# Side-chain substitutions in a minibinder against HybE

The target is the [NiFe]-hydrogenase assembly chaperone HybE from Alphaproteobacteria: MTKASDFESAVCGAGERLANYYRTASDRMRELPVFNSRLDVEAVGFRPFGEYACGVLVAPWFMNLTICGAGRGALPPVSSGEAAQWRFPAGSASFVAADIEGFGLVHNCSLFSPMDEFADQAAARATATAVLDALFEEARVPTPEASGLDRRAMLFGTRRDARPSP

The starting design is a 71-residue minibinder: SEERRRAMLRILRGSYYADSPFFRRLMRRIGIEVDEEVLRRRRRRAEELFARAGMSLEELVDRILRYLDER

Modelled complex:
Amino acid sequence: MTKASDFESAVCGAGERLANYYRTASDRMRELPVFNSRLDVEAVGFRPFGEYACGVLVAPWFMNLTICGAGRGALPPVSSGEAAQWRFPAGSASFVAADIEGFGLVHNCSLFSPMDEFADQAAARATATAVLDALFEEARVPTPEASGLDRRAMLFGTRRDARPSP
Amino acid sequence: SEERRRAMLRILRGSYYADSPFFRRLMRRIGIEVDEEVLRRRRRRAEELFARAGMSLEELVDRILRYLDER
């Protein structure tokens, strides 16, 4: 019987393998006008989700909520390009199936495309983490006090353009 | 393949700035206000980015898939 820590490690490993897949393309993707050079590819918050893994993939050109296999069985067979519904504590969401060469089937839900709103990696990671916390209803703190009003700047980072447009 | 292309298009078109009540609710819970004016502004910005680049979303997808295949 596989220990829970072994499955959690397999889940994190699946996220890292997906990140590596996109990382090998990232140098070529630098040529795209939608490429945010302040960001890197990162697997964020991959955690067990039933027999599967769920987390967020951050890249310079997208942020996707992702469900994938983690060694306890394959995702339901949904044809690439077709949708599947998944139930989370926060509600149900529609995901699109995609087959990743060398990895297998993943189910993706786009959170951001393009990524030009994010000033840095920490902001992208914070947003990905916040999405996962809200989706799984984790770390739900009592309503934040009003003194922390600039949550959007913390989530996207601050880009200061000191000049008003003409 | 055409299936991969269709999947990528669907994923990119399904960003949270598309009209999705679930994702609007989710974003609001994490402190990101999403109303119709914000959604219109985000769509306009995305359209301007593609227009400045001289490419459509379909062309972007084709290029992304080509780069993934060449990695």
């Amino acid at each position: 019987m596989t220990k829970a820590s072994d499955f959690e490690s397999a889940v994190c490993g699946a996220g890292e393998r997906l990140a590596n897949y996109y990382r090998t393309a990232s140098d070529r993707m630098r040529e795209l006008p939608v490429f945010n050079s302040r960001l890197d590819v990162e697997a964020v918050g991959f955690r067990p989700f039933g027999e599967y893994a769920c987390g967020v993939l951050v890249a310079p050109w997208f942020m996707n909520l992702t469900i994938c296999g983690a060694g306890r069985g394959a995702l339901p067979p949904v044809s690439s390009g077709e949708a599947a519904q998944w139930r989370f504590p926060a509600g149900s969401a529609s995901f699109v199936a995609a087959d990743i060469e060398g990895f297998g089937l993943v189910h993706n839900c786009s959170l951001f495309s393009p990524m030009d709103e994010f000033a840095d990696q920490a902001a992208a990671r914070a947003t990905a983490t916040a999405v996962l916390d809200a989706l799984f209803e984790e770390a739900r703190v009592p309503t934040p006090e009003a003194s922390g009003l600039d949550r959007r700047a913390m989530l996207f980072g601050t880009r200061r353009d000191a000049r008003p447009s003409p | 393949s055409e299936e991969r292309r269709r999947a990528m298009l669907r994923i990119l078109r399904g960003s949270y700035y598309a009209d999705s009540p679930f994702f609007r609710r989710l974003m609001r819970r994490i402190g990101i206000e999403v109303d119709e004016e914000v959604l219109r502004r985000r769509r306009r910005r995305a359209e301007e980015l593609f227009a400045r680049a001289g490419m459509s979303l379909e062309e972007l997808v084709d290029r992304i898939l080509r780069y993934l295949d060449e990695r």

The binder's first helix lies against target strand residues V96 and S110, and its second meets a hydrophobic patch around L111, V131 and L135. The third and fourth helices flank the target's L32–V34 loop, reaching D116 and E117 on one side and Y21 and M29 on the other.

All structures and binding effects here are computed, not measured. Each candidate changes one binder residue in the reference, the best design so far.

## F50->Y

Binder F50, in helix 3, rests on target V34. The model suggests that F50->Y leaves affinity much lower than before. No reliable pose emerges; the added hydroxyl may be hard to accommodate beside a nonpolar valine.

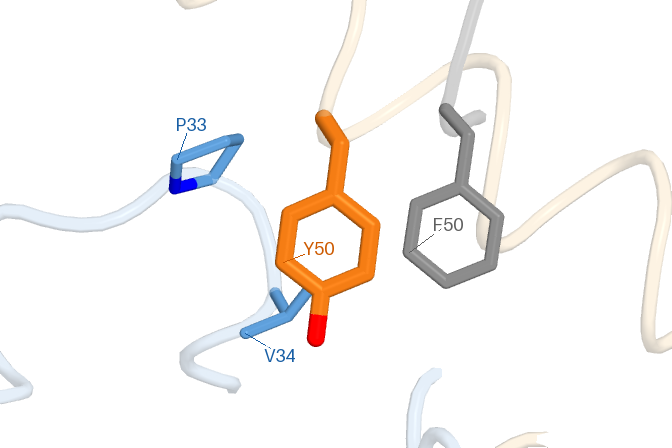
F50->Y near target P33 and V34, with the old side chain gray, the new one orange and target residues blue. These views use one predicted model apiece and draw its polar contacts as dashes; a bond that most other predictions lack is treated as absent in the text.

## Y16->H

Binder Y16, in helix 1, has no stable target contact in the starting model. Y16->H presumably makes the binder far inferior to the reference. The complex cannot be modelled confidently, and the starting contacts do not explain why.

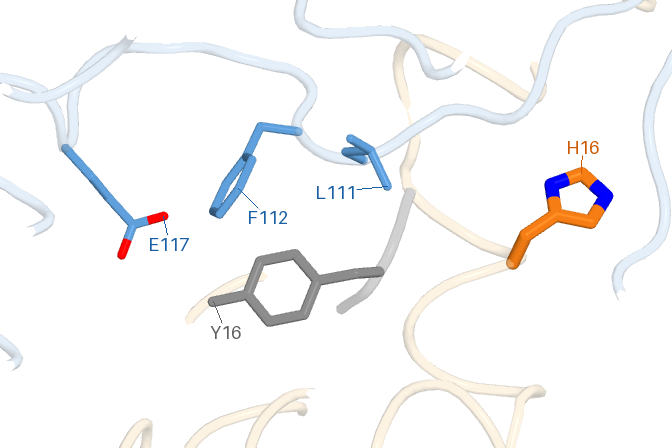
Y16->H laid onto the earlier pose, near target L111, F112 and E117.

## Y67->F

Binder Y67, in helix 4, lies against target R28, M29 and L32 and hydrogen-bonds to E31. The predicted effect of Y67->F on binding is strongly unfavorable. The pose becomes uncertain. Only the hydroxyl is removed, which suggests that the bond to E31 matters.

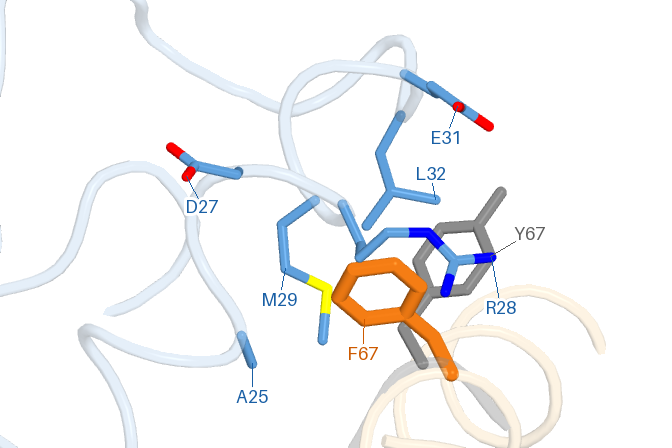
Y67->F laid onto the earlier pose, near target R28, M29, E31 and L32.

## I11->Q

Binder I11, in helix 1, touches target V96 and S110. The model puts affinity much higher after I11->Q. Glutamine keeps these contacts and hydrogen-bonds to the target's N108 backbone, while binder F22 gains target C109. An amide probably suits this strand because it can pair with exposed backbone groups, as isoleucine cannot. This candidate becomes the reference.

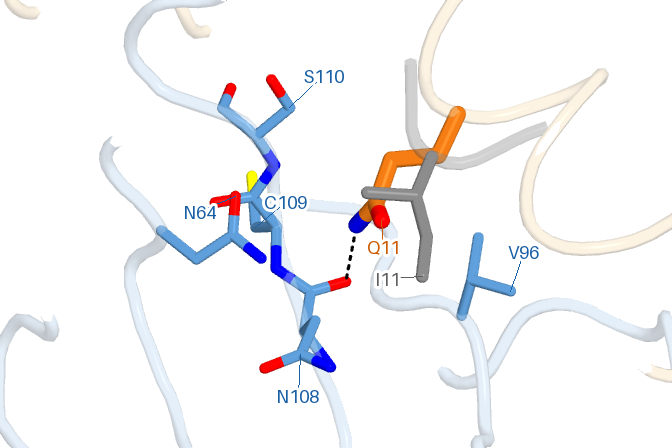
I11->Q with target V96, N108, C109 and S110.

## F23->V

Binder F23, in helix 2, sits on target L111. With F23->V, predicted binding is on par with the reference. Valine still touches L111, and binder M27 now does too, perhaps compensating for the smaller side chain. The reference keeps F23.

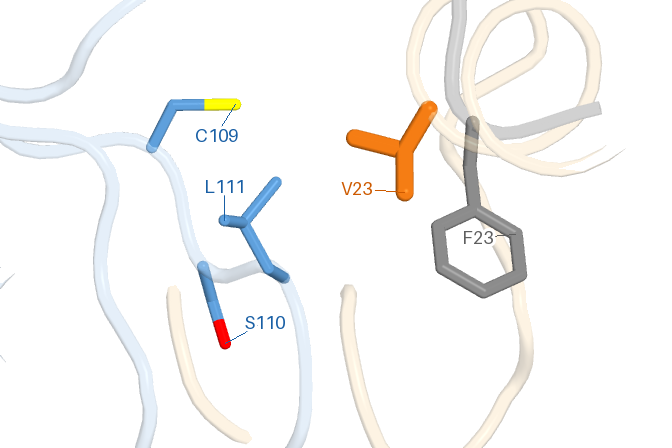
F23->V with target C109, S110 and L111.

## F22->L

Binder F22, also in helix 2, contacts target A93, C109 and L135. The computed effect of F22->L is unfavorable. Leucine retains only A93, and binder L26 and I30 lose target V131. The ring seems necessary to span this hydrophobic patch.

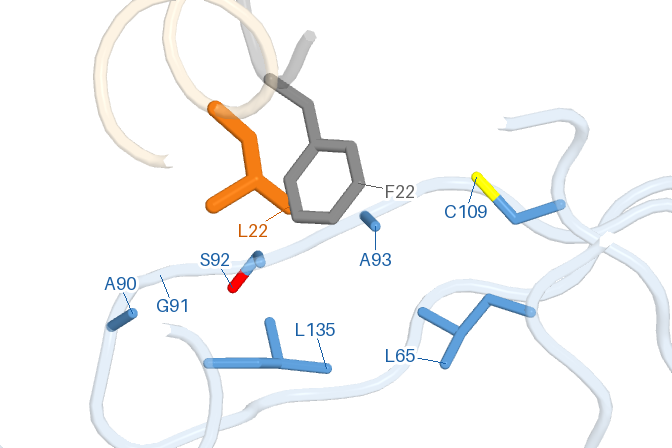
F22->L with target A93, C109 and L135.

## R52->L

Binder R52, in helix 3, has no persistent target partner. The model suggests that R52->L leaves affinity far lower. It finds no dependable pose. The contacts offer no explanation, though replacing a charge with a hydrophobic group could disturb the binder itself.

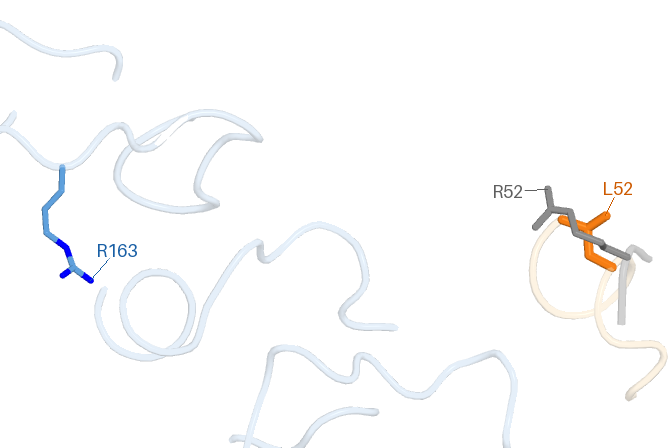
R52->L near target R163.

## Y16->A

In the current reference, binder Y16 hydrogen-bonds to target S113 and leans on S113 and P114. Y16->A is expected to make a much poorer binder. No convincing complex forms in the model, plausibly because a methyl group cannot cover this loop as tyrosine does.

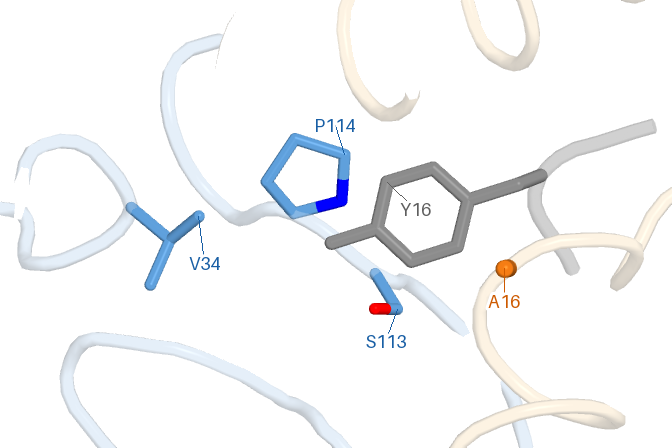
Y16->A with target V34, S113 and P114.

## M27->I

Binder M27, in helix 2, meets target F112. M27->I has an unfavorable predicted effect on binding. Isoleucine makes no lasting target contact. Methionine's long, flexible, nonpolar chain probably reaches a ring that the shorter, branched one misses.

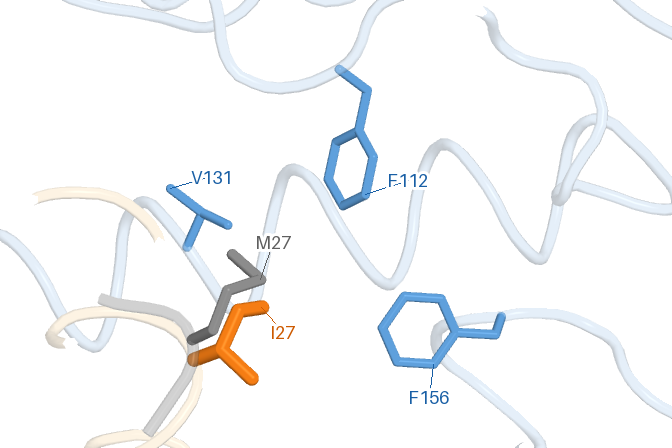
M27->I with target F112, V131 and F156.

## V38->A

Binder V38, in helix 3, makes no regular contact with the target. Modelled affinity is lower after V38->A. Alanine makes none either, but binder Q11 and S15 lose their hydrogen bonds to target N108 and S110. The effect looks indirect, perhaps a shift in how the helices sit.

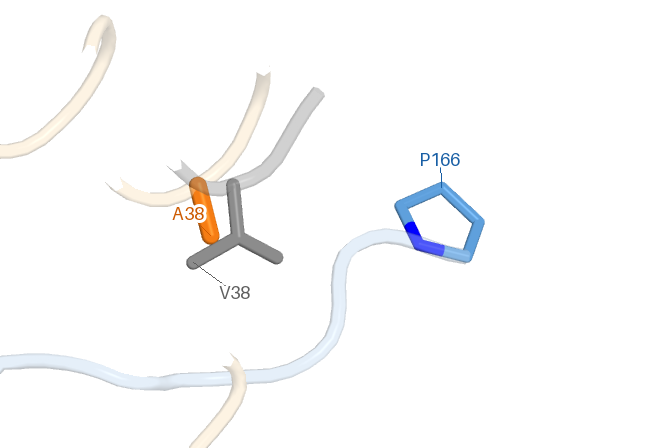
V38->A near target P166.

## F23->W

Binder F23 offers target L111 only nonpolar contact. F23->W presumably makes the binder superior to the reference. Tryptophan keeps that contact and hydrogen-bonds to the L111 backbone. In helix 1, binder A7 gains target V96 and Q11 bonds to the S110 backbone. The indole NH likely supplies an anchor that phenylalanine and valine lack. This candidate becomes the reference, carrying Q11 and W23.

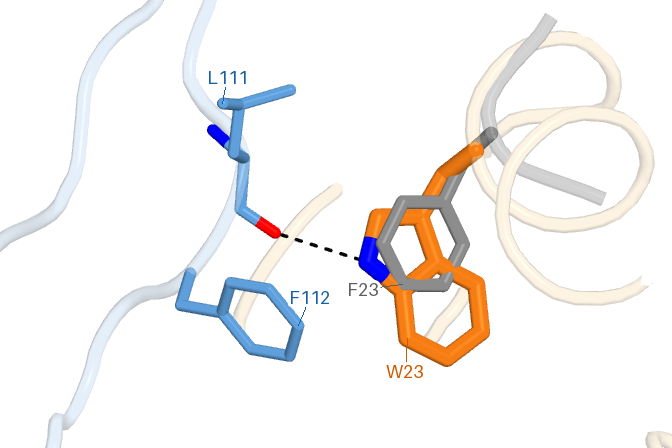
F23->W with target L111 and F112.

## W23->Y

Binder W23 now both touches target L111 and bonds to its backbone. The computed effect of W23->Y is strongly unfavorable. Tyrosine keeps the packing without the bond, and binder Q11 loses its bond to the target's S110 backbone. The hydroxyl apparently sits in the wrong place to replace the indole NH.

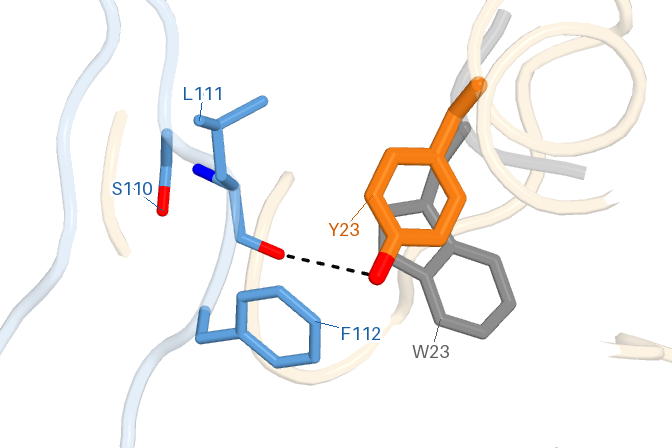
W23->Y with target S110, L111 and F112.

## I30->F

Binder I30, in helix 2, nestles against target A130, V131 and L155, and its backbone bonds to R151. The model suggests that I30->F lowers affinity. The ring reaches target V141, L149 and M154 but gives up L155 and R151, while binder W23 and M27 lose L111 and F112. The extra bulk may push the helix off its anchors.

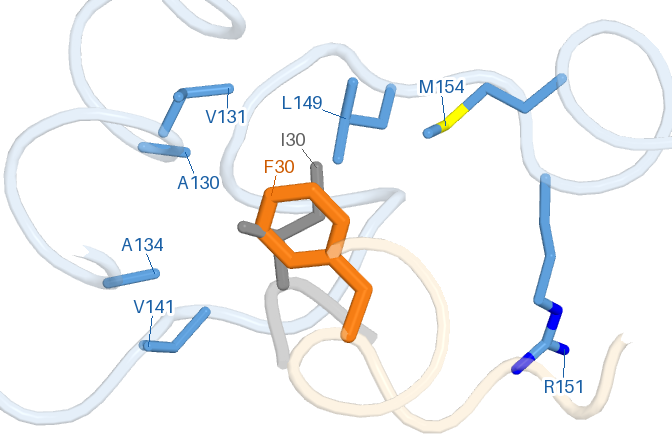
I30->F with target A130, V131, V141, L149, R151 and M154.

## I64->L

Binder I64, in helix 4, only grazes target M29, L32 and W61. I64->L is predicted to leave the binder far inferior to the reference. Leucine engages these residues more firmly, although binder A7 loses target V96. The contacts hardly account for so large a drop.

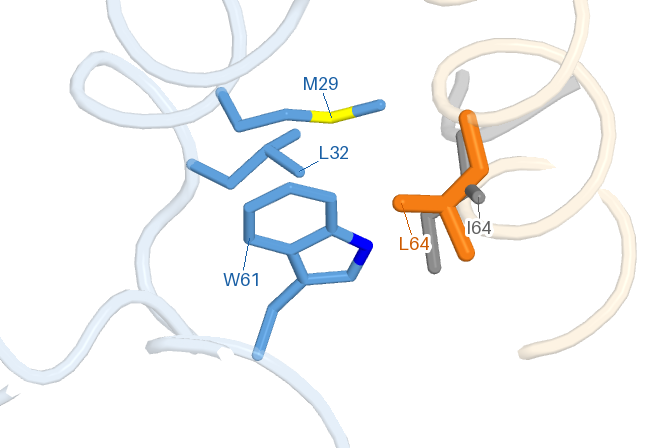
I64->L with target M29, L32 and W61.

## Y67->A

Binder Y67 still covers target R28, M29 and L32 and bonds to E31. Y67->A has a strongly unfavorable modelled effect on binding. Alanine retains R28 and M29 but loses L32 and E31. Like phenylalanine, it lacks a hydroxyl, supporting the idea that the E31 bond helps secure helix 4.

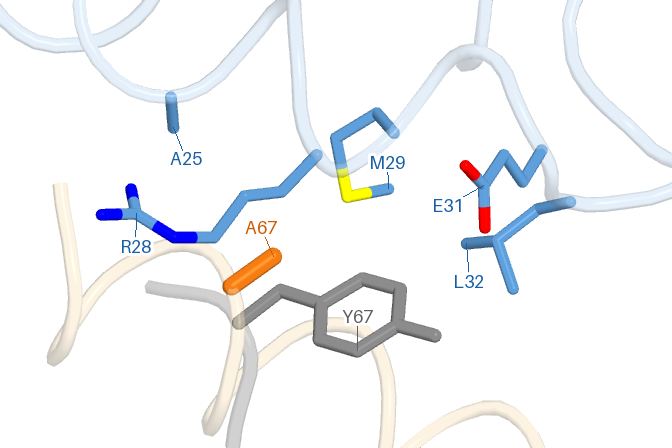
Y67->A with target R28, M29, E31 and L32.

## M27->Q

Binder M27 continues to rest on target F112. Predicted affinity is much lower with M27->Q. Glutamine finds no stable partner, and the hydrogen bonds from binder Q11 and R29 to the target backbone at S110 and A134 disappear. Together with isoleucine, this suggests that the position needs both reach and nonpolar character.

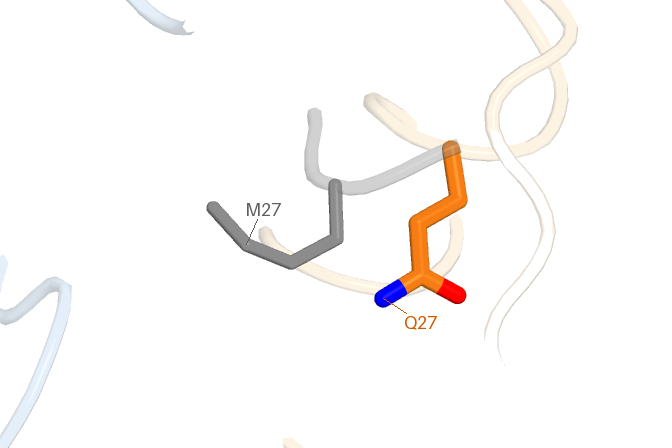
M27->Q with the old binder laid onto the new pose and no target residue close enough to draw.

## Y16->P

Binder Y16 now contacts target V34, S113 and P114 and shares a backbone-to-backbone hydrogen bond with S113. Y16->P presumably makes binding far weaker than the reference's. The model cannot place the binder reliably. Proline may distort the backbone, but the histidine and alanine results point to a need for tyrosine's side chain too.

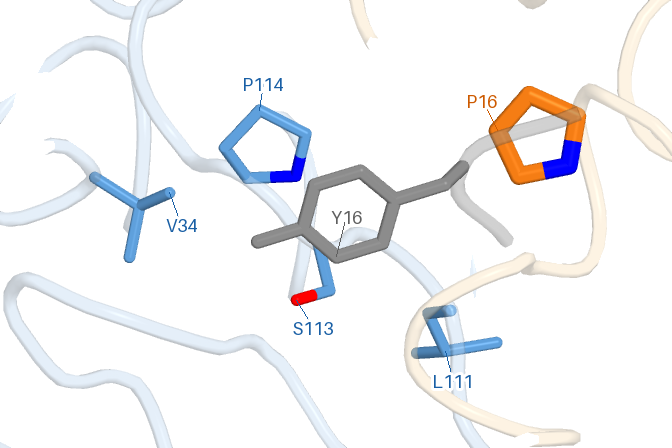
Y16->P laid onto the earlier pose, near target V34, L111, S113 and P114.

## The resulting design

The best design carries I11->Q + F23->W. Its modelled interface is confident, and it is predicted to bind far better than the starting design.

Its sequence is: SEERRRAMLRQLRGSYYADSPFWRRLMRRIGIEVDEEVLRRRRRRAEELFARAGMSLEELVDRILRYLDER

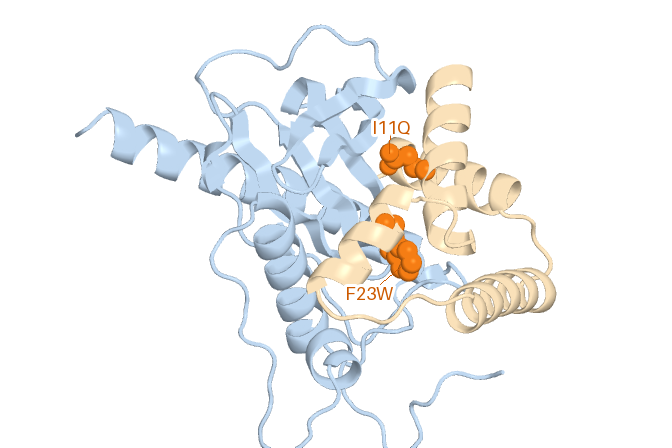
The final complex, with the target pale blue, the binder pale orange and the changed side chains as orange spheres.

## What the predictions favor against HybE

The predictions favor side chains that pack against the target's N108–L111 strand while hydrogen-bonding to its backbone: glutamine at binder position 11 and tryptophan at 23. They also favor keeping the binder's tyrosines at 16, against the target's S113–P114 loop, and at 67, beside target E31.

Hydrophobic positions appear to need particular shapes. The binder fares best with phenylalanine at 22 across target A93, C109 and L135, methionine at 27 reaching F112, and isoleucine at 30 against V131 and L155. At the rim, binder R42, R45, E70 and R71 form salt bridges with target E117, D116, R28 and E101, respectively, though no candidate tests them.

The models argue against shrinking binder position 22, enlarging 30, making 27 polar, or putting tyrosine at 23 or 50. Binder V38, R52 and I64 also seem best retained: a residue with little target contact is not necessarily free to change, and added contacts alone do not ensure better predicted binding.